# Fitting a minibinder to an NAD-dependent epimerase/dehydratase

A tyrosine on a largely hydrophobic helix marks this site on the NAD-dependent epimerase/dehydratase from Thermotogaceae, offering both a ring to pack against and a hydroxyl for hydrogen bonding.

Target sequence: MILVTGSTGHLGNVLVRFLVARGYSVKAMVAPFEDTKPIENLPLQIVQGDIRDHDFVVNSSKDVEAVFHLAATISILGKKKTVYDVNVNGTKNVISACIKNKIGKLVYVSSIHAFSDQKPGSLIDESIPIDPKKVKGDYAKSKAMATLEVLKASKEAIDTVVICPTGIIGPYDWRISEMGKLLILYSKGLLKVGVDGSFDFVDVRDVANVLISAYEKNEWGEIFIASGHHTTVRALIQMLEKIRKKRSVNVFLSKYIAYPISLLTALYYFAAKKRPLLTPYSVYTLSRNYIYSNKKASEKLGYNPRNLQESLKDAIQWFEDNGYLKPANGNLRKNTRMHLSLDK

Starting binder: DDDDDDDDEAIFAFLLDKLEDVVDKFKKKKDKKKKKVDDDDDDLDDVIDIFMDDDDEGEIFLKSMLFFLEKFKNGIFGSRQVLKIIMSNVDVD

The structures and the effects of all edits are computed predictions, not measurements. Each step edits the best design so far. The binder has 93 residues, so higher numbers, such as that of the tyrosine, Tyr259, belong to the target; lower numbers are the binder's unless stated otherwise.

## Around Tyr259

Does Leu19→Met/Ile48→Gln/Phe51→Ile/Glu57→Trp reduce the binder's affinity for the target? Yes, predicted affinity falls sharply, and the starting design stays. Before the edits, Phe51 rests against Tyr259, Pro280 and Tyr284, while Glu57 forms salt bridges with Lys255 and Arg288 and a hydrogen bond with Tyr259. Afterward the binder cannot be placed reliably. Losing the ring or the charge could explain this, but the four edits cannot be separated.

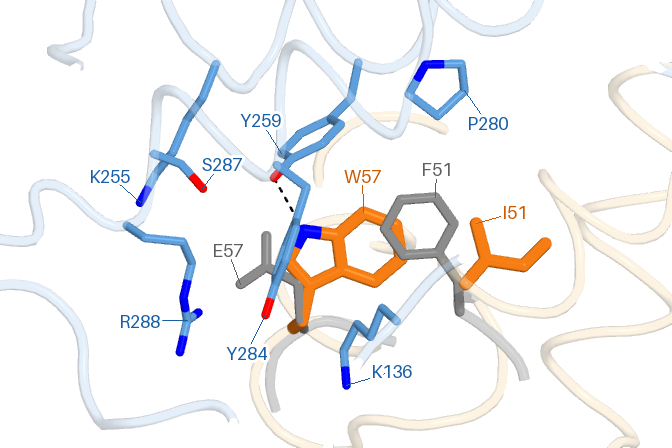
Glu57→Trp and Phe51→Ile, with old side chains gray, new ones orange, and target residues including Lys255, Tyr259 and Arg288 blue. Each close-up shows one of several predicted models, with close polar atoms joined by dashes; some don't hold up in repeat predictions, and the text doesn't count them.

In which direction does Leu15→Tyr/Val22→Ile/Phe51→Ile/Phe77→Thr push binding? Steeply downward in the prediction, so the edits are dropped. Originally Leu15 meets Leu267 and Tyr268, Val22 meets Leu263, and Phe77 meets Ile257; the variant has no dependable bound arrangement. Phe51→Ile is common to both setbacks, which makes it a suspect.

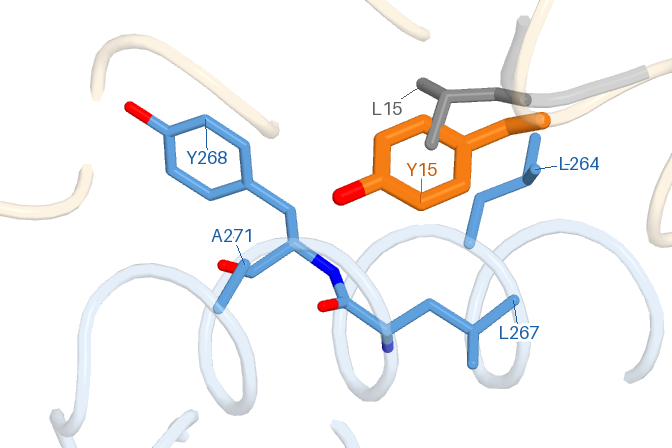
Leu15→Tyr beside target Leu264, Leu267, Tyr268 and Ala271.

Is there any binding benefit from Asp46→Gly/Phe61→Leu? None: the pair is a large predicted liability and is set aside. Asp46 starts out hydrogen-bonded to the backbone of target Gly78, and Phe61 lies against Tyr259. The new contacts are uncertain, but glycine may loosen the binder's second helix, and leucine may cover the tyrosine less well.

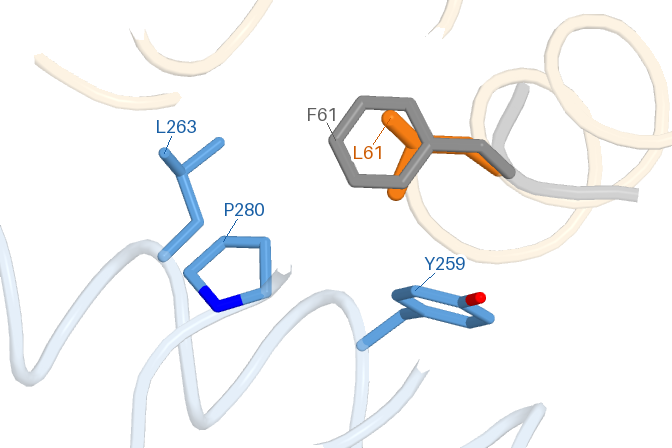
Phe61→Leu near target Tyr259, Leu263 and Pro280.

## The target's loops and their neighbors

Could Asp46→Asn/Asn89→Leu give the binder a tighter hold on the target? Yes, a tighter hold is predicted, and both edits carry forward. Asn89 touches Thr265 and hydrogen-bonds to the backbone of Leu278; Leu89 instead packs against Leu278 and pairs its backbone with that of Leu277. Asn46 gives up the bond to target Gly78, which therefore seems dispensable. A nonpolar side chain suiting this leucine-bearing loop is a plausible source of the gain.

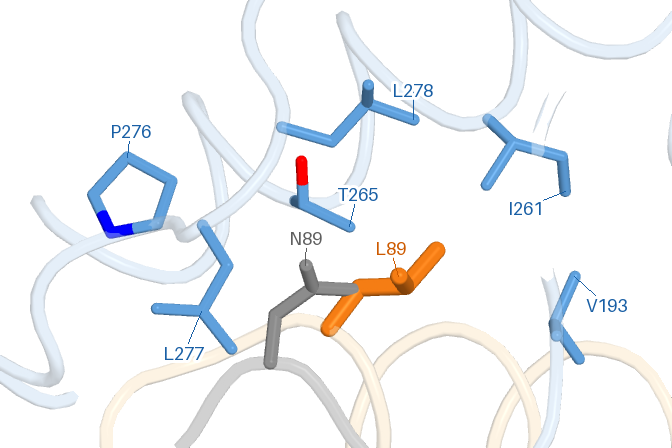
Asn89→Leu with target Thr265, Leu277 and Leu278.

What's the likely effect of Asp43→Phe/Ile85→Val/Ile86→Leu/Leu89→Ile? Likely a loss in binding, so none is kept. Phe43 leaves Phe270 for a patch including Leu263, Ala266 and Leu267. In the binder's fourth helix, Val85 only grazes Val193, Leu86 loses Tyr268, and Ile89 lacks the backbone bond to Leu277. All three remain hydrophobic, suggesting that shape matters too, though Phe43 may share the blame.

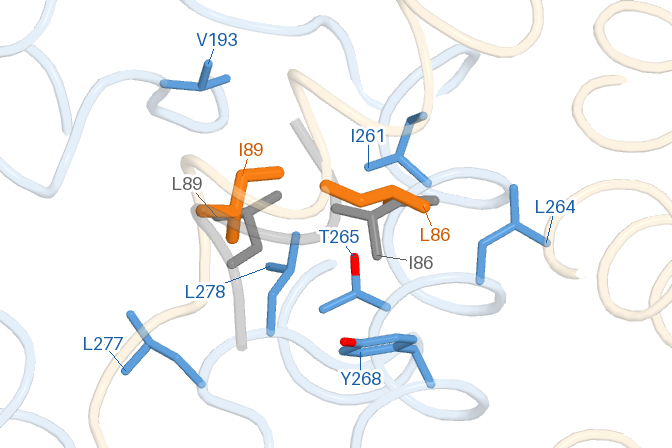
Leu89→Ile and Ile86→Leu among target Val193, Thr265, Tyr268 and Leu278.

Does Lys18→His/Leu19→Ile/Ile50→Leu/Glu57→Ser weaken binding? Yes, modelled binding is far weaker, and the edits are discarded. No trustworthy complex emerges. Serine is too short and lacks the charge to reproduce Glu57's salt bridges, although disturbing Leu19 at Leu264 or Ile50 at Lys136 and Tyr281 could also contribute.

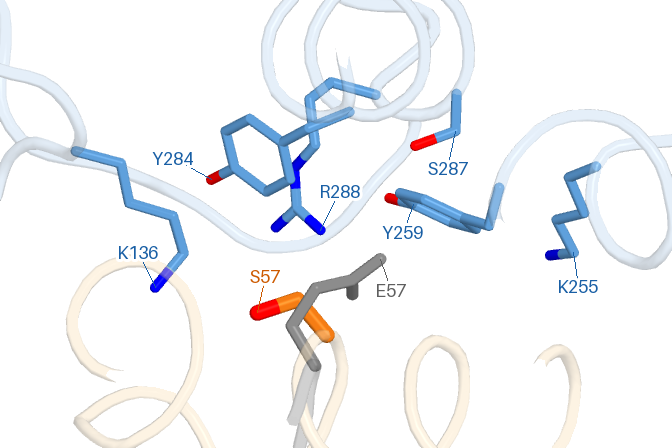
Glu57→Ser near target Lys255, Tyr259, Tyr284 and Arg288.

Which way does Lys18→Asn/Ile50→Val move binding? Downward, as computed, leaving the best design so far unchanged. Asn18 sits more closely against Leu267 than lysine does, and Val50 retains Lys136 and Tyr281. The contacts do not explain the decline, though valine may fill its space less fully.

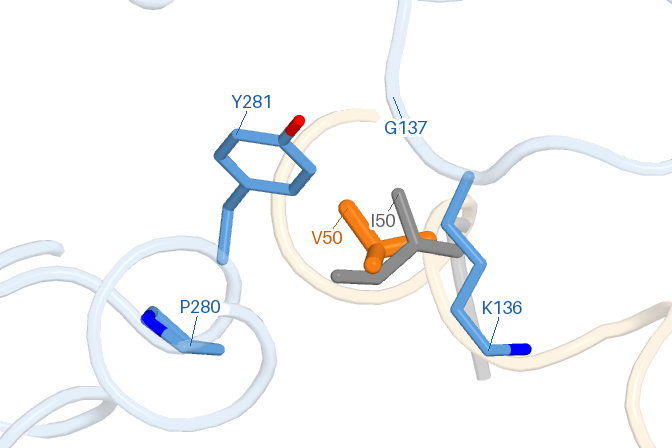
Ile50→Val beside target Lys136, Gly137, Pro280 and Tyr281.

## Along Tyr268 and Phe270

Does binding gain anything from Phe12→Leu/Lys18→Gly/Asp40→Glu/Met87→Arg? Yes, there is a predicted benefit, and all four edits are adopted. Where Met87 simply leans on Tyr268, Arg87 forms a hydrogen bond with it. Positions 12 and 40 have no lasting target contact before or after, and position 18 still just brushes Leu267. Elsewhere Phe14 gains Ala271 and Leu44 gains Leu267, so the benefit may partly reflect a shift in seating.

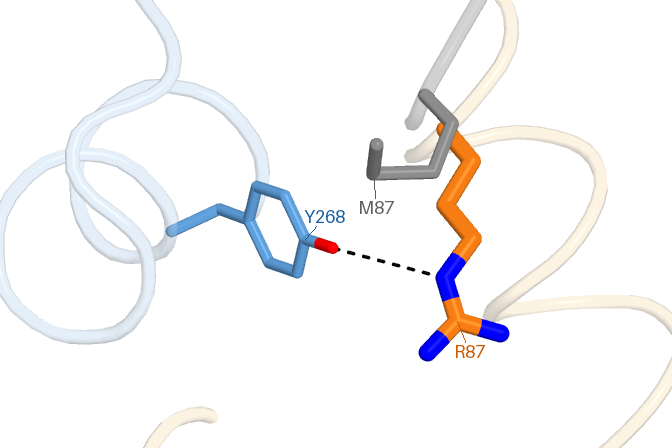
Met87→Arg next to target Tyr268.

Could Asp43→Glu/Leu44→Tyr/Arg87→Leu/Asp93→Ser tighten the hold? No, the expected hold stays similar, and the edits are not retained. Glu43 keeps Phe270, Tyr44 adds it, and position 93 remains off the interface. Leu87 exchanges the hydrogen bond for packing against Tyr268, suggesting that arginine is not essential, unless the other edits compensate.

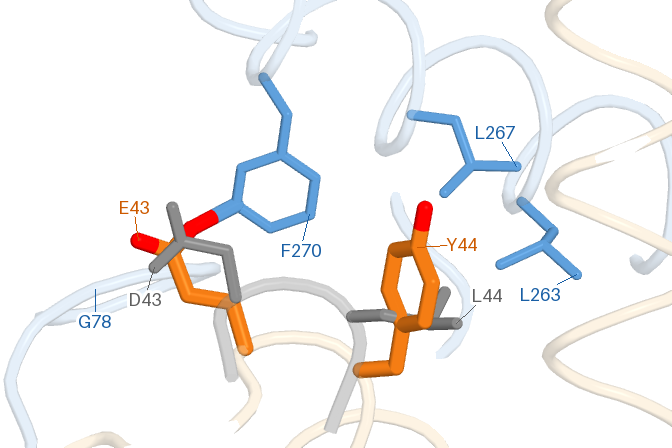
Asp43→Glu and Leu44→Tyr near target Leu263, Leu267 and Phe270.

## The Tyr259 and Pro280 patch

What is Phe61→Asp/Asp93→His likely to do? It likely causes a large loss in binding, and is rejected. The binder no longer settles into a credible position. Since Asp93 has no stable partner, the likelier cause is putting a charge where Phe61 covers Tyr259. The earlier leucine variant also fares badly, hinting that the ring itself matters.

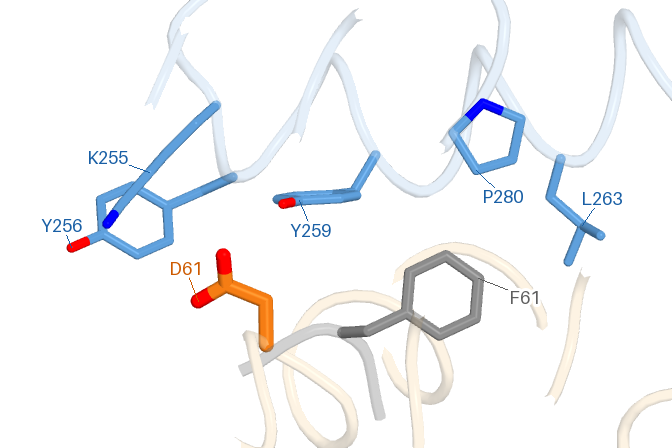
Phe61→Asp among target Tyr256, Tyr259, Leu263 and Pro280.

Does Phe51→Leu/Ile85→His lower affinity? Yes, computed affinity drops greatly, and neither edit survives. The pair removes the ring beside Tyr259, Pro280 and Tyr284 and puts a more polar residue where Ile85 meets Ile261. With no reliable structure for the variant, either could be responsible.

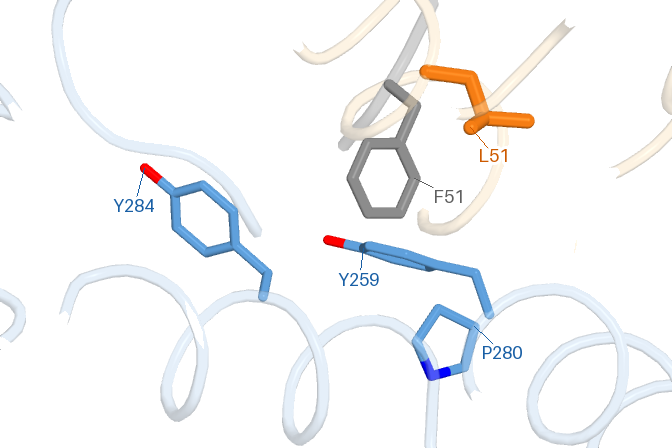
Phe51→Leu with target Tyr259, Pro280 and Tyr284.

In which direction does Asp49→Asn/Phe51→Leu push binding? Far downward, by prediction, so this pair is dropped too. Position 49 makes no consistent contact in either form, whereas Leu51 keeps Tyr259 but loses Pro280 and Tyr284. The salt bridge from Glu57 to Arg288 also disappears. Phenylalanine seems to span this patch as smaller aliphatic side chains cannot, which fits every replacement tried here.

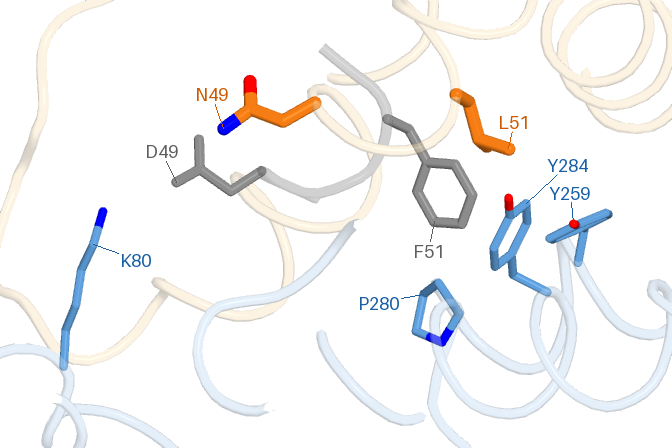
Phe51→Leu and Asp49→Asn with target Lys80, Tyr259, Pro280 and Tyr284.

## Across the hydrophobic helix and its borders

Any binding benefit from Val47→Thr/Ile86→Val? No benefit and no harm are predicted, so the best design so far stands. Thr47, shaped much like valine, still meets Pro280, and Val86 preserves the contacts with Leu264, Thr265 and Tyr268. Both positions appear to tolerate these modest changes.

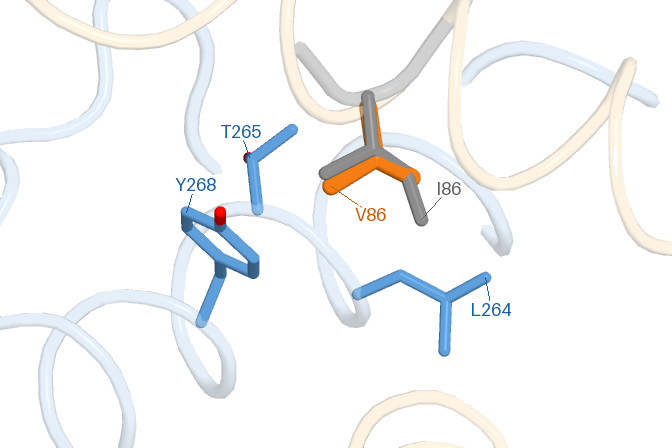
Ile86→Val against target Leu264, Thr265 and Tyr268.

Could Asp43→Leu/Ile50→Met give the binder a firmer grip? Yes, the modelled grip is firmer, and both edits are kept. Asp43 touches only Phe270, but Leu43 also reaches Ala266 and Leu267, a nonpolar surface that should suit it better than a carboxylate. Met50 retains Lys136 and Tyr281, adding Gly137 and a backbone hydrogen bond to Lys136. Either edit, or both, may supply the gain.

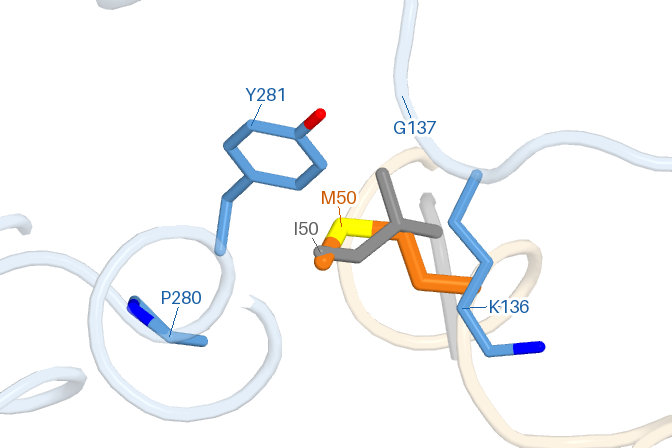
Ile50→Met beside target Lys136, Gly137, Pro280 and Tyr281.

What's the likely effect of Phe68→Leu/Val90→Thr? Likely a severe loss in binding, so the pair is left behind. Phe68 spans Pro260 and Leu264, while Leu68 reaches only Pro260. Thr90 moves from valine's partners, Tyr268 and Lys274, to Tyr269, and Leu19 loses Pro260 and Leu263. These scattered changes suggest that the binder slips along the helix.

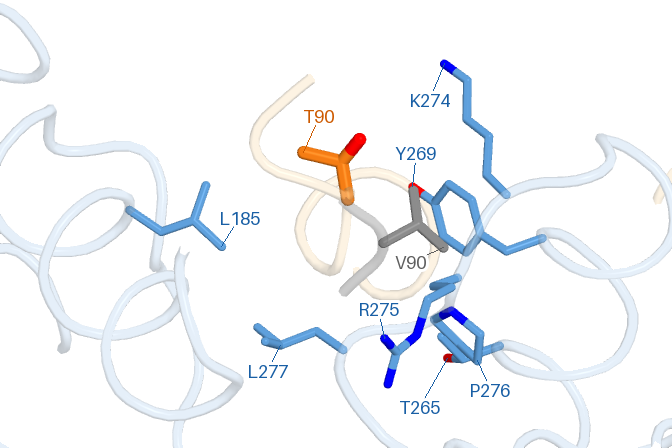
Val90→Thr near target Thr265, Tyr269 and Lys274.

Does Leu19→Met/Val90→Thr reduce affinity? No, predicted affinity stays about as it is, and the edits are not taken up. Met19 matches leucine's contacts with Pro260, Leu263 and Leu264, and Thr90 keeps Tyr268 and Lys274. Because threonine is tolerated here, Phe68→Leu becomes the likelier cause of the preceding loss.

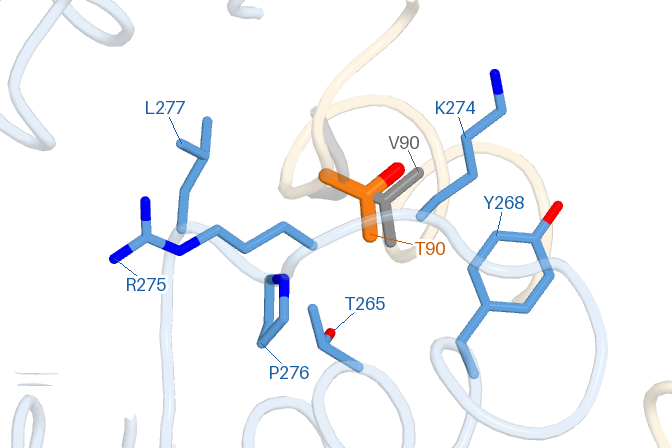
Val90→Thr near target Thr265, Tyr268 and Lys274.

## The whole interface

The best design overall carries Phe12→Leu/Lys18→Gly/Asp40→Glu/Asp43→Leu/Asp46→Asn/Ile50→Met/Met87→Arg/Asn89→Leu and is predicted to bind far better than the start.

Its sequence: DDDDDDDDEAILAFLLDGLEDVVDKFKKKKDKKKKKVDDEDDLLDNVIDMFMDDDDEGEIFLKSMLFFLEKFKNGIFGSRQVLKIIRSLVDVD

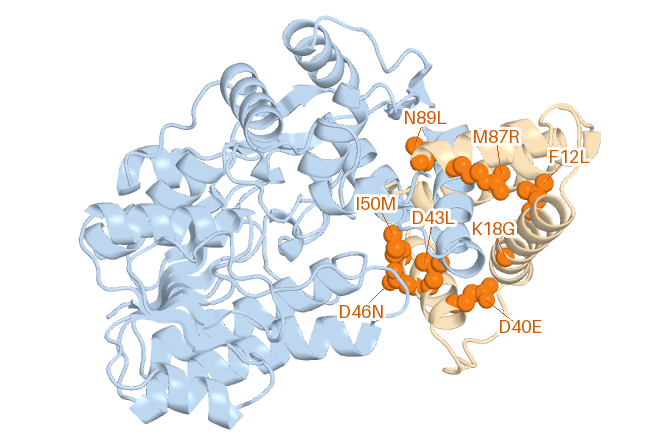
The final complex, with the target pale blue, the binder pale orange, and side chains that differ from the start as orange spheres.

The predictions favor aromatic rings at binder positions 51 and 61 around Tyr259, another at 68 across Pro260 and Leu264, and a glutamate at 57 between Lys255 and Arg288. Around this core they favor leucine at 43 on the hydrophobic helix, methionine at 50 by Lys136 and Tyr281, and leucine at 89 with its backbone paired to Leu277. There appears to be room for leucine or methionine at 19, isoleucine or valine at 86, and arginine or leucine at 87.

Since edits always come in groups, each preference is an inference. The predictions argue most strongly against shrinking the core phenylalanines, placing a charge at 61, or giving up the acid at 57.